# Recognizing strands and a helical face on a D-aspartate oxidase-like protein

The target, a D-aspartate oxidase-like sequence from notothenioid fishes and possibly one domain of a larger protein, posed a mixed chemical problem. Its strands offered backbone groups for hydrogen bonding, while aromatic and aliphatic side chains lay close to charges of both signs. A 92-residue minibinder had to accommodate all of these within one fold.

Target sequence: VPVEQQRRWFKSSFDHLRLIAQSEDAPEAGIMLSSGWQIFRDVPEDKTPYWSDLVLGFRIMTEREMVRFPEHRFGQAFTTIKCECSRYLPWLEKR

Starting binder: GVRLDDDDNVIFEGDDGFSFLFIFSTEDNPDKLAVVVISEDPDDPNYVIVRVYDIDDGEVTLVLNERVPANDDDLDAAIGEAEELAEYLVRQ

A model of the two together, with the target as the first chain:
């Protein structure tokens, strides 16, 4: 139960940017998709977080990808959102 | 913490728990980035950690680190504050 409620809280916090990013307005609004990376010194207990389906393109990084992080044992890659503020703020004001 | 790799990709170094990253930038100030990181509190599932990192010419500074009750109203307020701070930072 707490996990499901946490999923809804995280989802509602980012839905507005995600919806813009997936819309036709994204280029004008300055909202775009970008790569996100999280690396860990120790392998986490939960290798696939409960909210991984709320982000686009979630995957566990391969051993080859981890070579460049020799002090870390585990990594996650996902698609996140980048906001170009010189476009985003004016776009918001027009709406 | 947040760091940049050789290609200026944003990397978050987490301990335990799960994080979302949001990246703010502006063409007017290309040396500036701001990264909002939202993580589960590893000690208490009723809280969320909201962090904002200021990145100026590759130098990373943690400028907001807030422990927020995990409910809609407090999270909306905290995330709104973090986004406003990130937007402010990139325009400096």
């Amino acid at each position: 139960v707490p996990v499901e409620q946490q999923r809804r809280w995280f989802k509602s916090s980012f839905d507005h940017l995600r919806l813009i990013a997936q819309s036709e307005d994204a280029p004008e609004a300055g909202i775009m998709l970008s790569s996100g990376w999280q690396i860990f010194r120790d392998v986490p207990e939960d290798k696939t977080p409960y909210w991984s389906d709320l982000v686009l393109g979630f995957r566990i990084m391969t051993e080859r990808e981890m070579v460049r992080f020799p002090e870390h044992r585990f990594g996650q890659a996902f698609t996140t959102i980048k906001c170009e503020c010189s476009r985003y703020l004016p776009w918001l004001e027009k709406r | 913490g947040v760091r940049l790799d050789d290609d200026d990709n944003v990397i978050f170094e987490g301990d335990d728990g799960f994080s979302f990253l949001f990246i703010f930038s502006t063409e007017d100030n290309p040396d500036k980035l701001a990264v909002v990181v939202i993580s589960e509190d590893p000690d208490d599932p009723n809280y969320v950690i909201v962090r904002v990192y200021d990145i100026d010419d590759g130098e990373v500074t943690l400028v907001l680190n807030e422990r927020v009750p995990a409910n809609d109203d407090d999270l909306d307020a905290a995330i709104g504050e973090a986004e406003e701070l990130a937007e402010y930072l990139v325009r400096q």

All structures and changes in binding described here were predicted by computation, and none was confirmed by measurement. In each trial, a script made substitutions in the current lead, meaning the best binder design up to that point.

## The strands and their flanking loops

The first trial made T26->D in the loop after binder strand 3, where threonine hydrogen-bonded to target E84. The variant was predicted to bind more tightly than the starting design and became the current lead. Aspartate gave up the hydrogen bond and placed a like charge near target E84, while elsewhere binder R3 settled against target F69. The local contacts did not explain the gain.

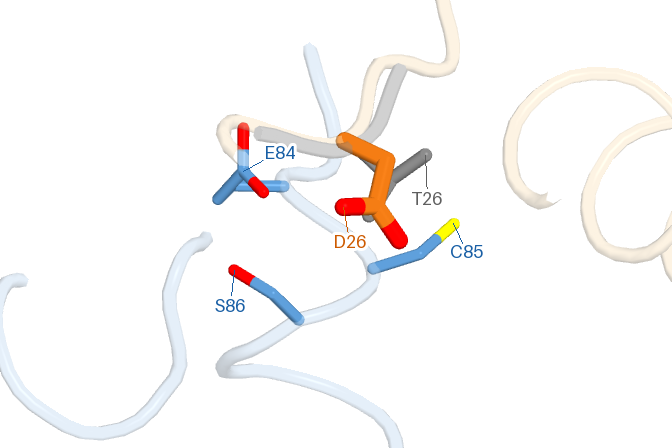
T26->D beside target E84, C85 and S86, with the old side chain gray, the new one orange and target residues blue. Dashes in these pictures mark polar contacts in a single prediction; a bond that most other predictions lack is treated as absent in the text.

Trial 2 combined D15->A/L21->Y. Binder D15, in a loop, grazed target F40, while L21 in strand 3 lay against target F78 and made a backbone hydrogen bond to T80. The computed call was that binding stayed flat, and the lead was kept. Tyrosine preserved the leucine's contacts, reached target G36 and hydrogen-bonded to the W37 backbone. Packing lost at target R68, F69 and H72 may have offset these additions.

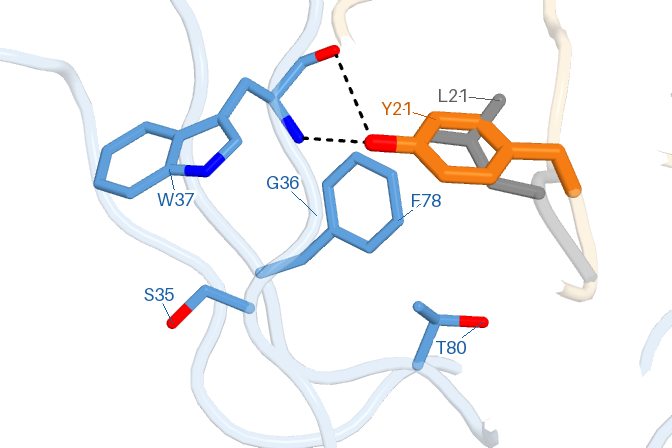
L21->Y with target S35, G36, W37, F78 and T80.

Trial 3 introduced A70->N in a binder loop that only brushed target Q5 and Q6. Judged against the current lead, it conferred no appreciable change in predicted binding and was set aside. The new residue met target Q5 through packing and a backbone hydrogen bond. Such polar contacts must compete with water, which could explain the lack of benefit.

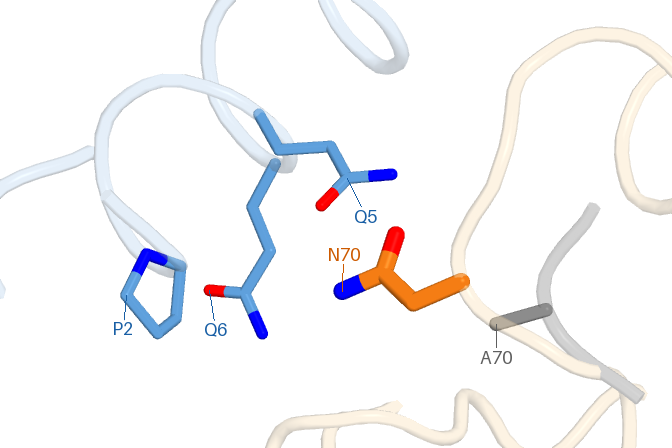
A70->N near target P2, Q5 and Q6.

Trial 4 made V10->L in binder strand 2, where valine had marginal contact with target G36 and W37. The variant was modelled as an equally effective binder and was not retained. A backbone hydrogen bond to target W37 appeared, and binder R3 left target F69. The larger side chain apparently found nothing on the target to bury.

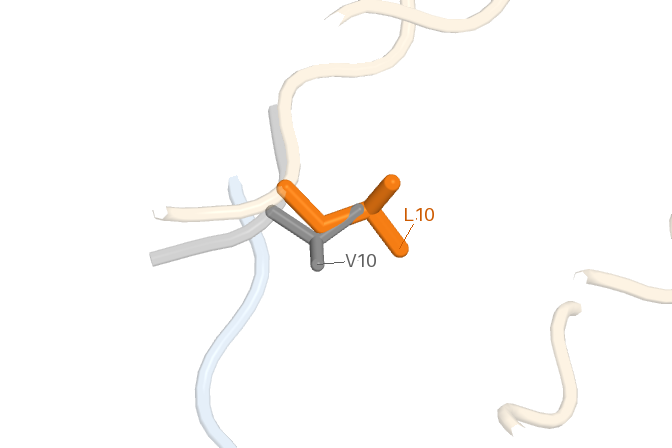
V10->L, with no target residue near enough to be drawn.

Trial 5 paired D5->N/E13->D. Binder D5 in strand 1 packed against target R68 and formed a salt bridge with it, and E13 in strand 2 rested on target I39 and H72. In silico, the pair lowered affinity, so it was discarded. Neutral N5 lost the bridge, and the shorter D13 scarcely reached its former partners. Either loss of charge or loss of reach could have been responsible.

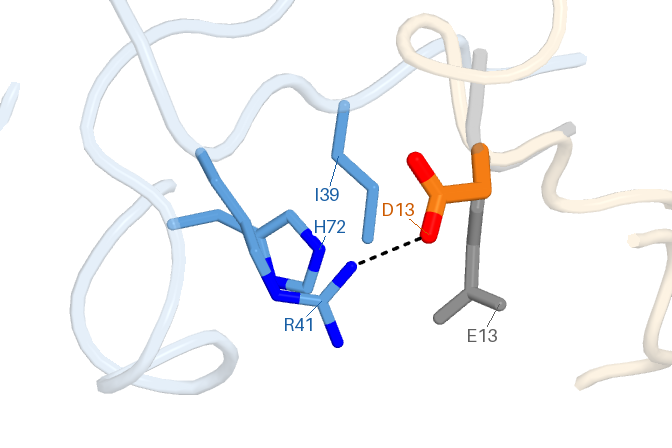
E13->D with target I39, R41 and H72.

Trial 6 made R3->V/D72->N. Binder R3 in strand 1 leaned on target F69, while D72 in helix 1 skimmed target Q5 and W9. This variant was predicted to bind about as tightly as the current lead, which stayed in place. V3 had no persistent target contact and N72 remained peripheral, suggesting that the arginine's packing contributed little.

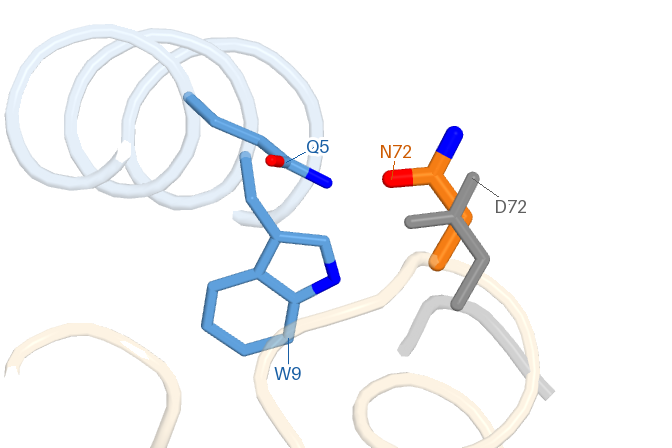
D72->N near target Q5 and W9.

## Strand 3 and its neighbours

Trial 7 placed E27->M in the loop following binder strand 3. Glutamate formed a salt bridge with target R87 and a hydrogen bond with S86, and despite their like charges it met target E84 through packing and a backbone hydrogen bond. The prediction was for flat binding, and the lead stood. Methionine kept only the packing and backbone bond to target E84. Relief of repulsion plausibly balanced the lost attractions.

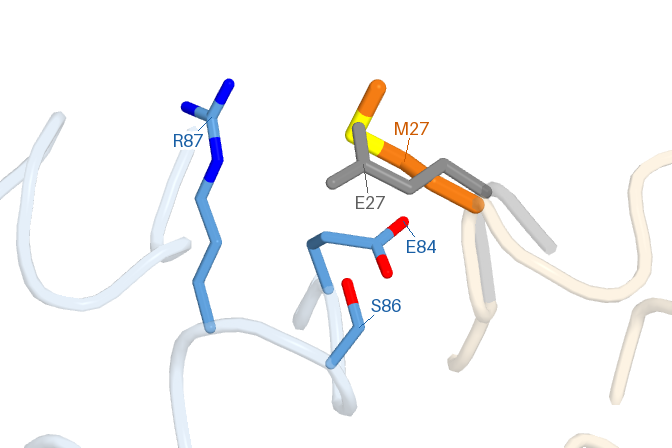
E27->M beside target E84, S86 and R87.

Trial 8 made I23->V in binder strand 3, whose backbone paired here with target I81 and C83 while the residue packed against K82. Relative to the current lead, it left computed binding essentially unchanged and was not adopted. Valine maintained all these contacts, so backbone pairing probably mattered more than the extra carbon.

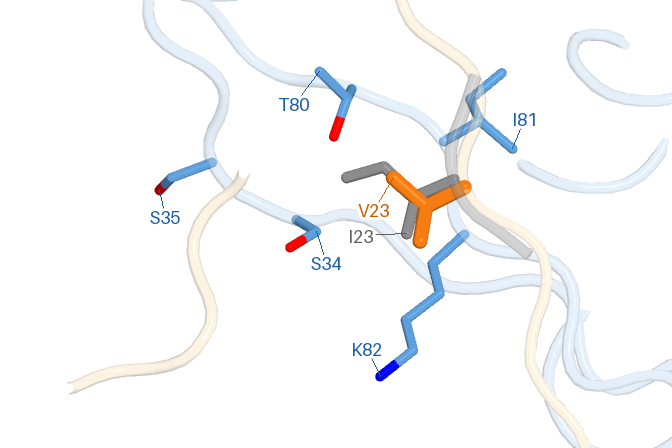
I23->V among target S34, S35, T80, I81 and K82.

Trial 9 joined F12->L/S19->G. Binder F12 in strand 2 paired with the backbone of target W37 and I39 and lay against Q38, which binder S19 in strand 3 hardly contacted. The variant was a stronger predicted binder and became the current lead.

Leucine preserved the phenylalanine's contacts, and glycine gained a backbone hydrogen bond to target Q38. Neighbouring binder F18 exchanged target W51 for F40, P44 and D46, while binder F22 lost target F14. Glycine's conformational freedom may have let the adjoining loop reseat itself, although neither substitution was tested alone.

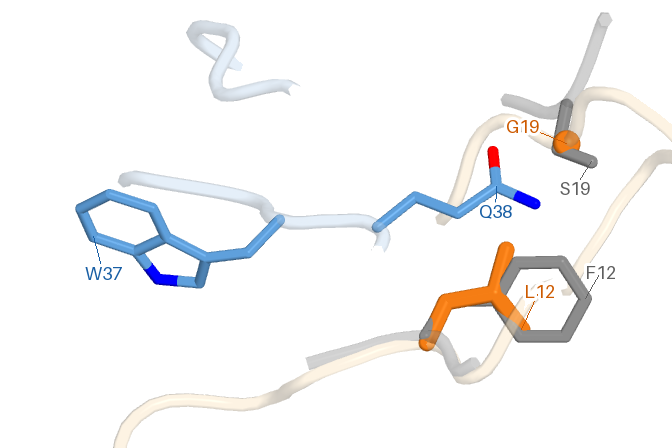
F12->L/S19->G beside target W37 and Q38.

Trial 10 made N9->D/D26->L. Binder N9 in strand 2 rested on target W37, and loop residue D26 sat near the like charge of target E84. By computation, the pair reduced affinity, and it was dropped. D9 had nevertheless added a salt bridge to target R68, and L26 packed against target C85 and S86, although binder R91 lost target L89. Aspartate might have suited the loop's conformation at position 26, but the contacts gave no clear explanation and the two effects were not separated.

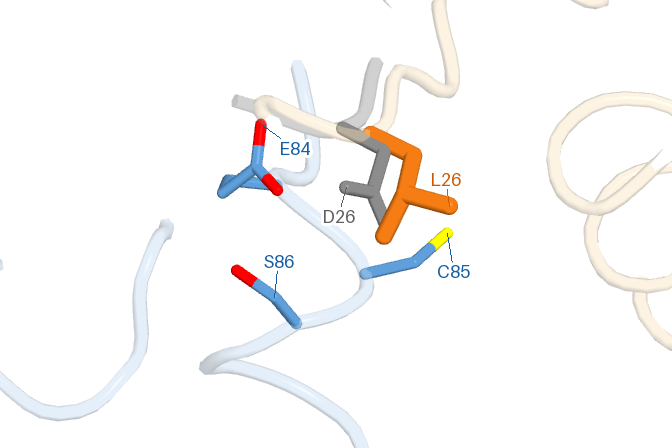
D26->L with target E84, C85 and S86.

## The target's helical face

Trial 11 combined N9->R/F22->Y. Binder N9 lay against target W37, and F22 in strand 3 against target L17 and I81. The variant was predicted to bind far less tightly than the current lead and was rejected. No reliable bound arrangement emerged, so its contacts were unknown. A hydroxyl among nonpolar side chains could have been costly, as could an arginine near target R68.

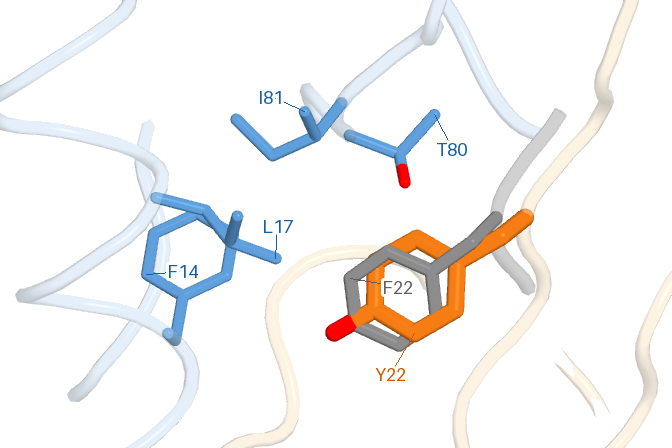
F22->Y laid onto the earlier design's pose, with target F14, L17, T80 and I81.

Trial 12 made L75->V in binder helix 1, where leucine packed against target W9. The call was that predicted binding went down, and leucine stayed. Valine still touched target W9 and binder V48 joined it, but binder I38 lost that ring, and binder P45 and A70 lost contacts with target Q6. The shorter, beta-branched residue may have fitted the tryptophan less well or been less comfortable in a helix.

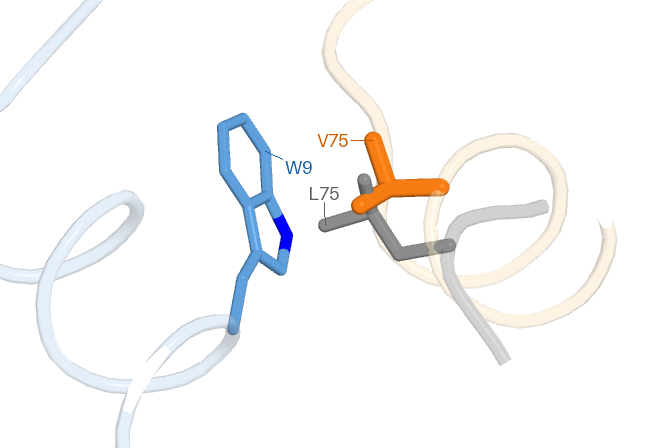
L75->V beside target W9.

Trial 13 made D72->N/R91->E, both in binder helix 1. In this lead, D72 rested on target W9 and R91 on target L89. Judged against that lead, the pair brought no real change in modelled binding and was not carried forward. N72 kept its packing while E91 largely withdrew, suggesting that neither original charge was essential.

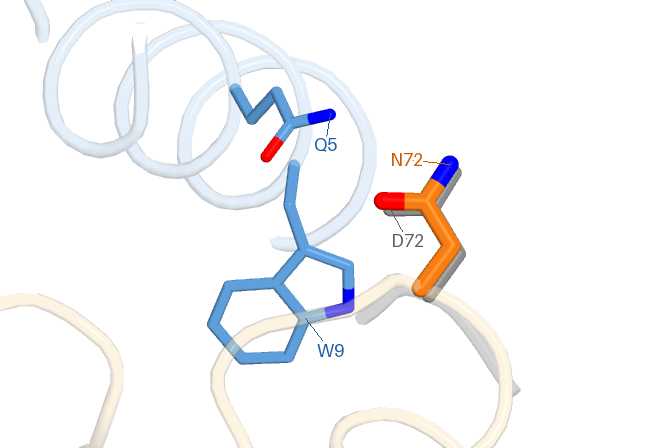
D72->N with target Q5 and W9.

Trial 14 made F22->V in binder strand 3, replacing the ring that contacted target L17 and I81. The variant was computed to be a stronger binder and became the current lead. Valine kept both partners and added target F14, which binder I38 also reached. Binder E40 hydrogen-bonded to target Q6 and binder V48 met target W9, as other contacts to those residues lapsed. A smaller nonpolar side chain probably let the target helix seat better against the sheet, a reading consistent with the earlier tyrosine variant.

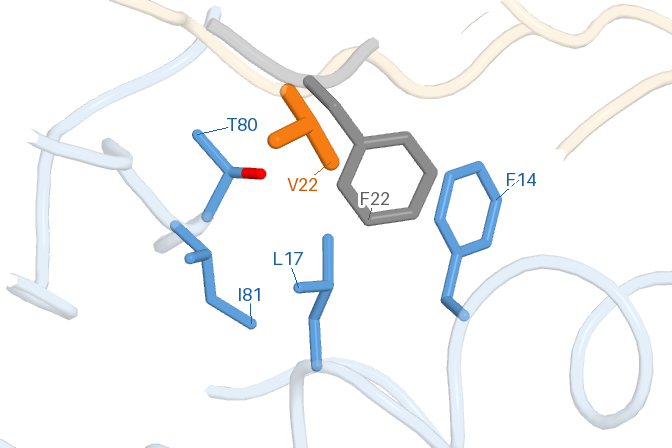
F22->V among target F14, L17, T80 and I81.

Trial 15 paired L33->E/E83->F. Binder L33 in strand 4 grazed target K82, while E83 in helix 1 packed against and hydrogen-bonded to target H16. In silico, affinity fell, and the lead was retained. E33 gained a salt bridge to target K82, and F83 left target H16 for F14 and L17. Binder contacts at target Q6, W9 and S13 were lost, so the ring may have crowded the helix, although its effect was not isolated.

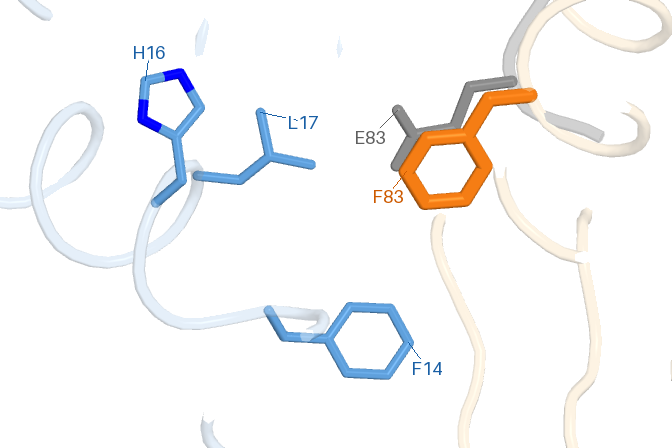
E83->F with target F14, H16 and L17.

Trial 16 made V48->E/E87->M. Binder V48 in strand 5 touched target W9, and E87 in helix 1 lay against target C85 and L89. The variant was expected to bind about as tightly as the current lead and did not replace it. Methionine added target Y88, whereas E48 only skirted target W9, so a gain and a loss may have cancelled.

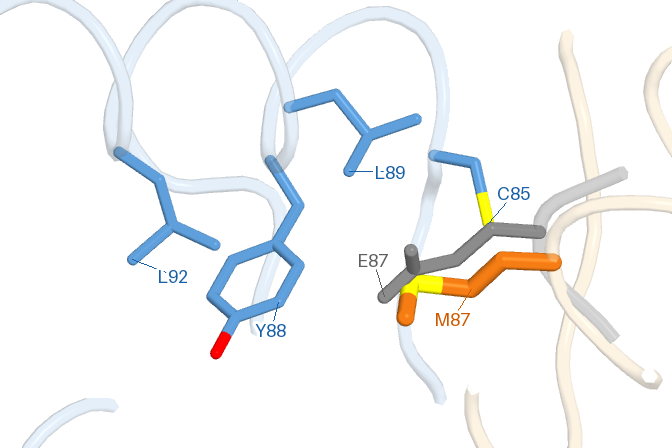
E87->M near target C85, Y88, L89 and L92.

## The interface as a whole

The best design carried F12->L/S19->G/F22->V/T26->D. It was predicted to bind far better than the starting design, and its interface was modelled with confidence.

Final binder: GVRLDDDDNVILEGDDGFGFLVIFSDEDNPDKLAVVVISEDPDDPNYVIVRVYDIDDGEVTLVLNERVPANDDDLDAAIGEAEELAEYLVRQ

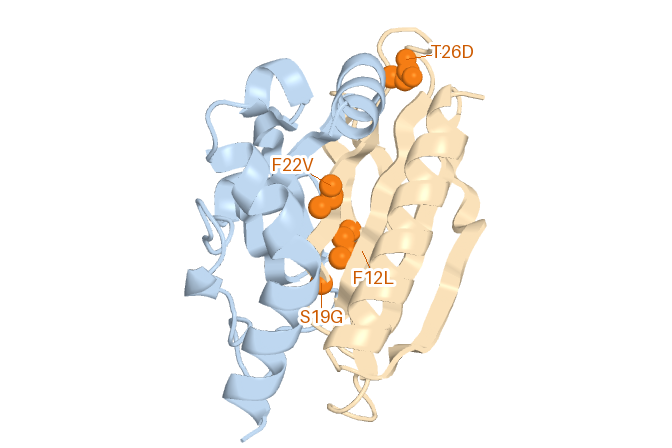
The final complex, with the target pale blue, the binder pale orange and side chains that differ from the start as orange spheres.

The predictions favored a binder anchored by backbone pairing: binder L12 and G14 along target W37 and I39, and binder I23 and S25 along target I81, C83 and C85. Nonpolar side chains surrounded these bonds. Binder I11 covered target W37, I39 and F69, binder F18 lay along the target loop from P44 to P49, and binder F20 sat among target F10, F14, W51 and F78.

Against the target helix, the predictions favored compact valine at binder position 22 but the longer leucine at 75. They also favored aspartate at 26, and glycine at 19 together with leucine at 12. Paired trials gave more tentative support for keeping binder D5 opposite target R68, binder E13 against target I39 and binder E83 beside target H16. Binder positions 10, 23, 27 and 70 tolerated the single substitutions tried.

Besides shortening L75, the binder changes to avoid, according to the predictions, were D5->N/E13->D, N9->D/D26->L, L33->E/E83->F and above all N9->R/F22->Y. An added salt bridge or hydrogen bond did not ensure better predicted binding, so each new contact had to be weighed against the packing it might disturb.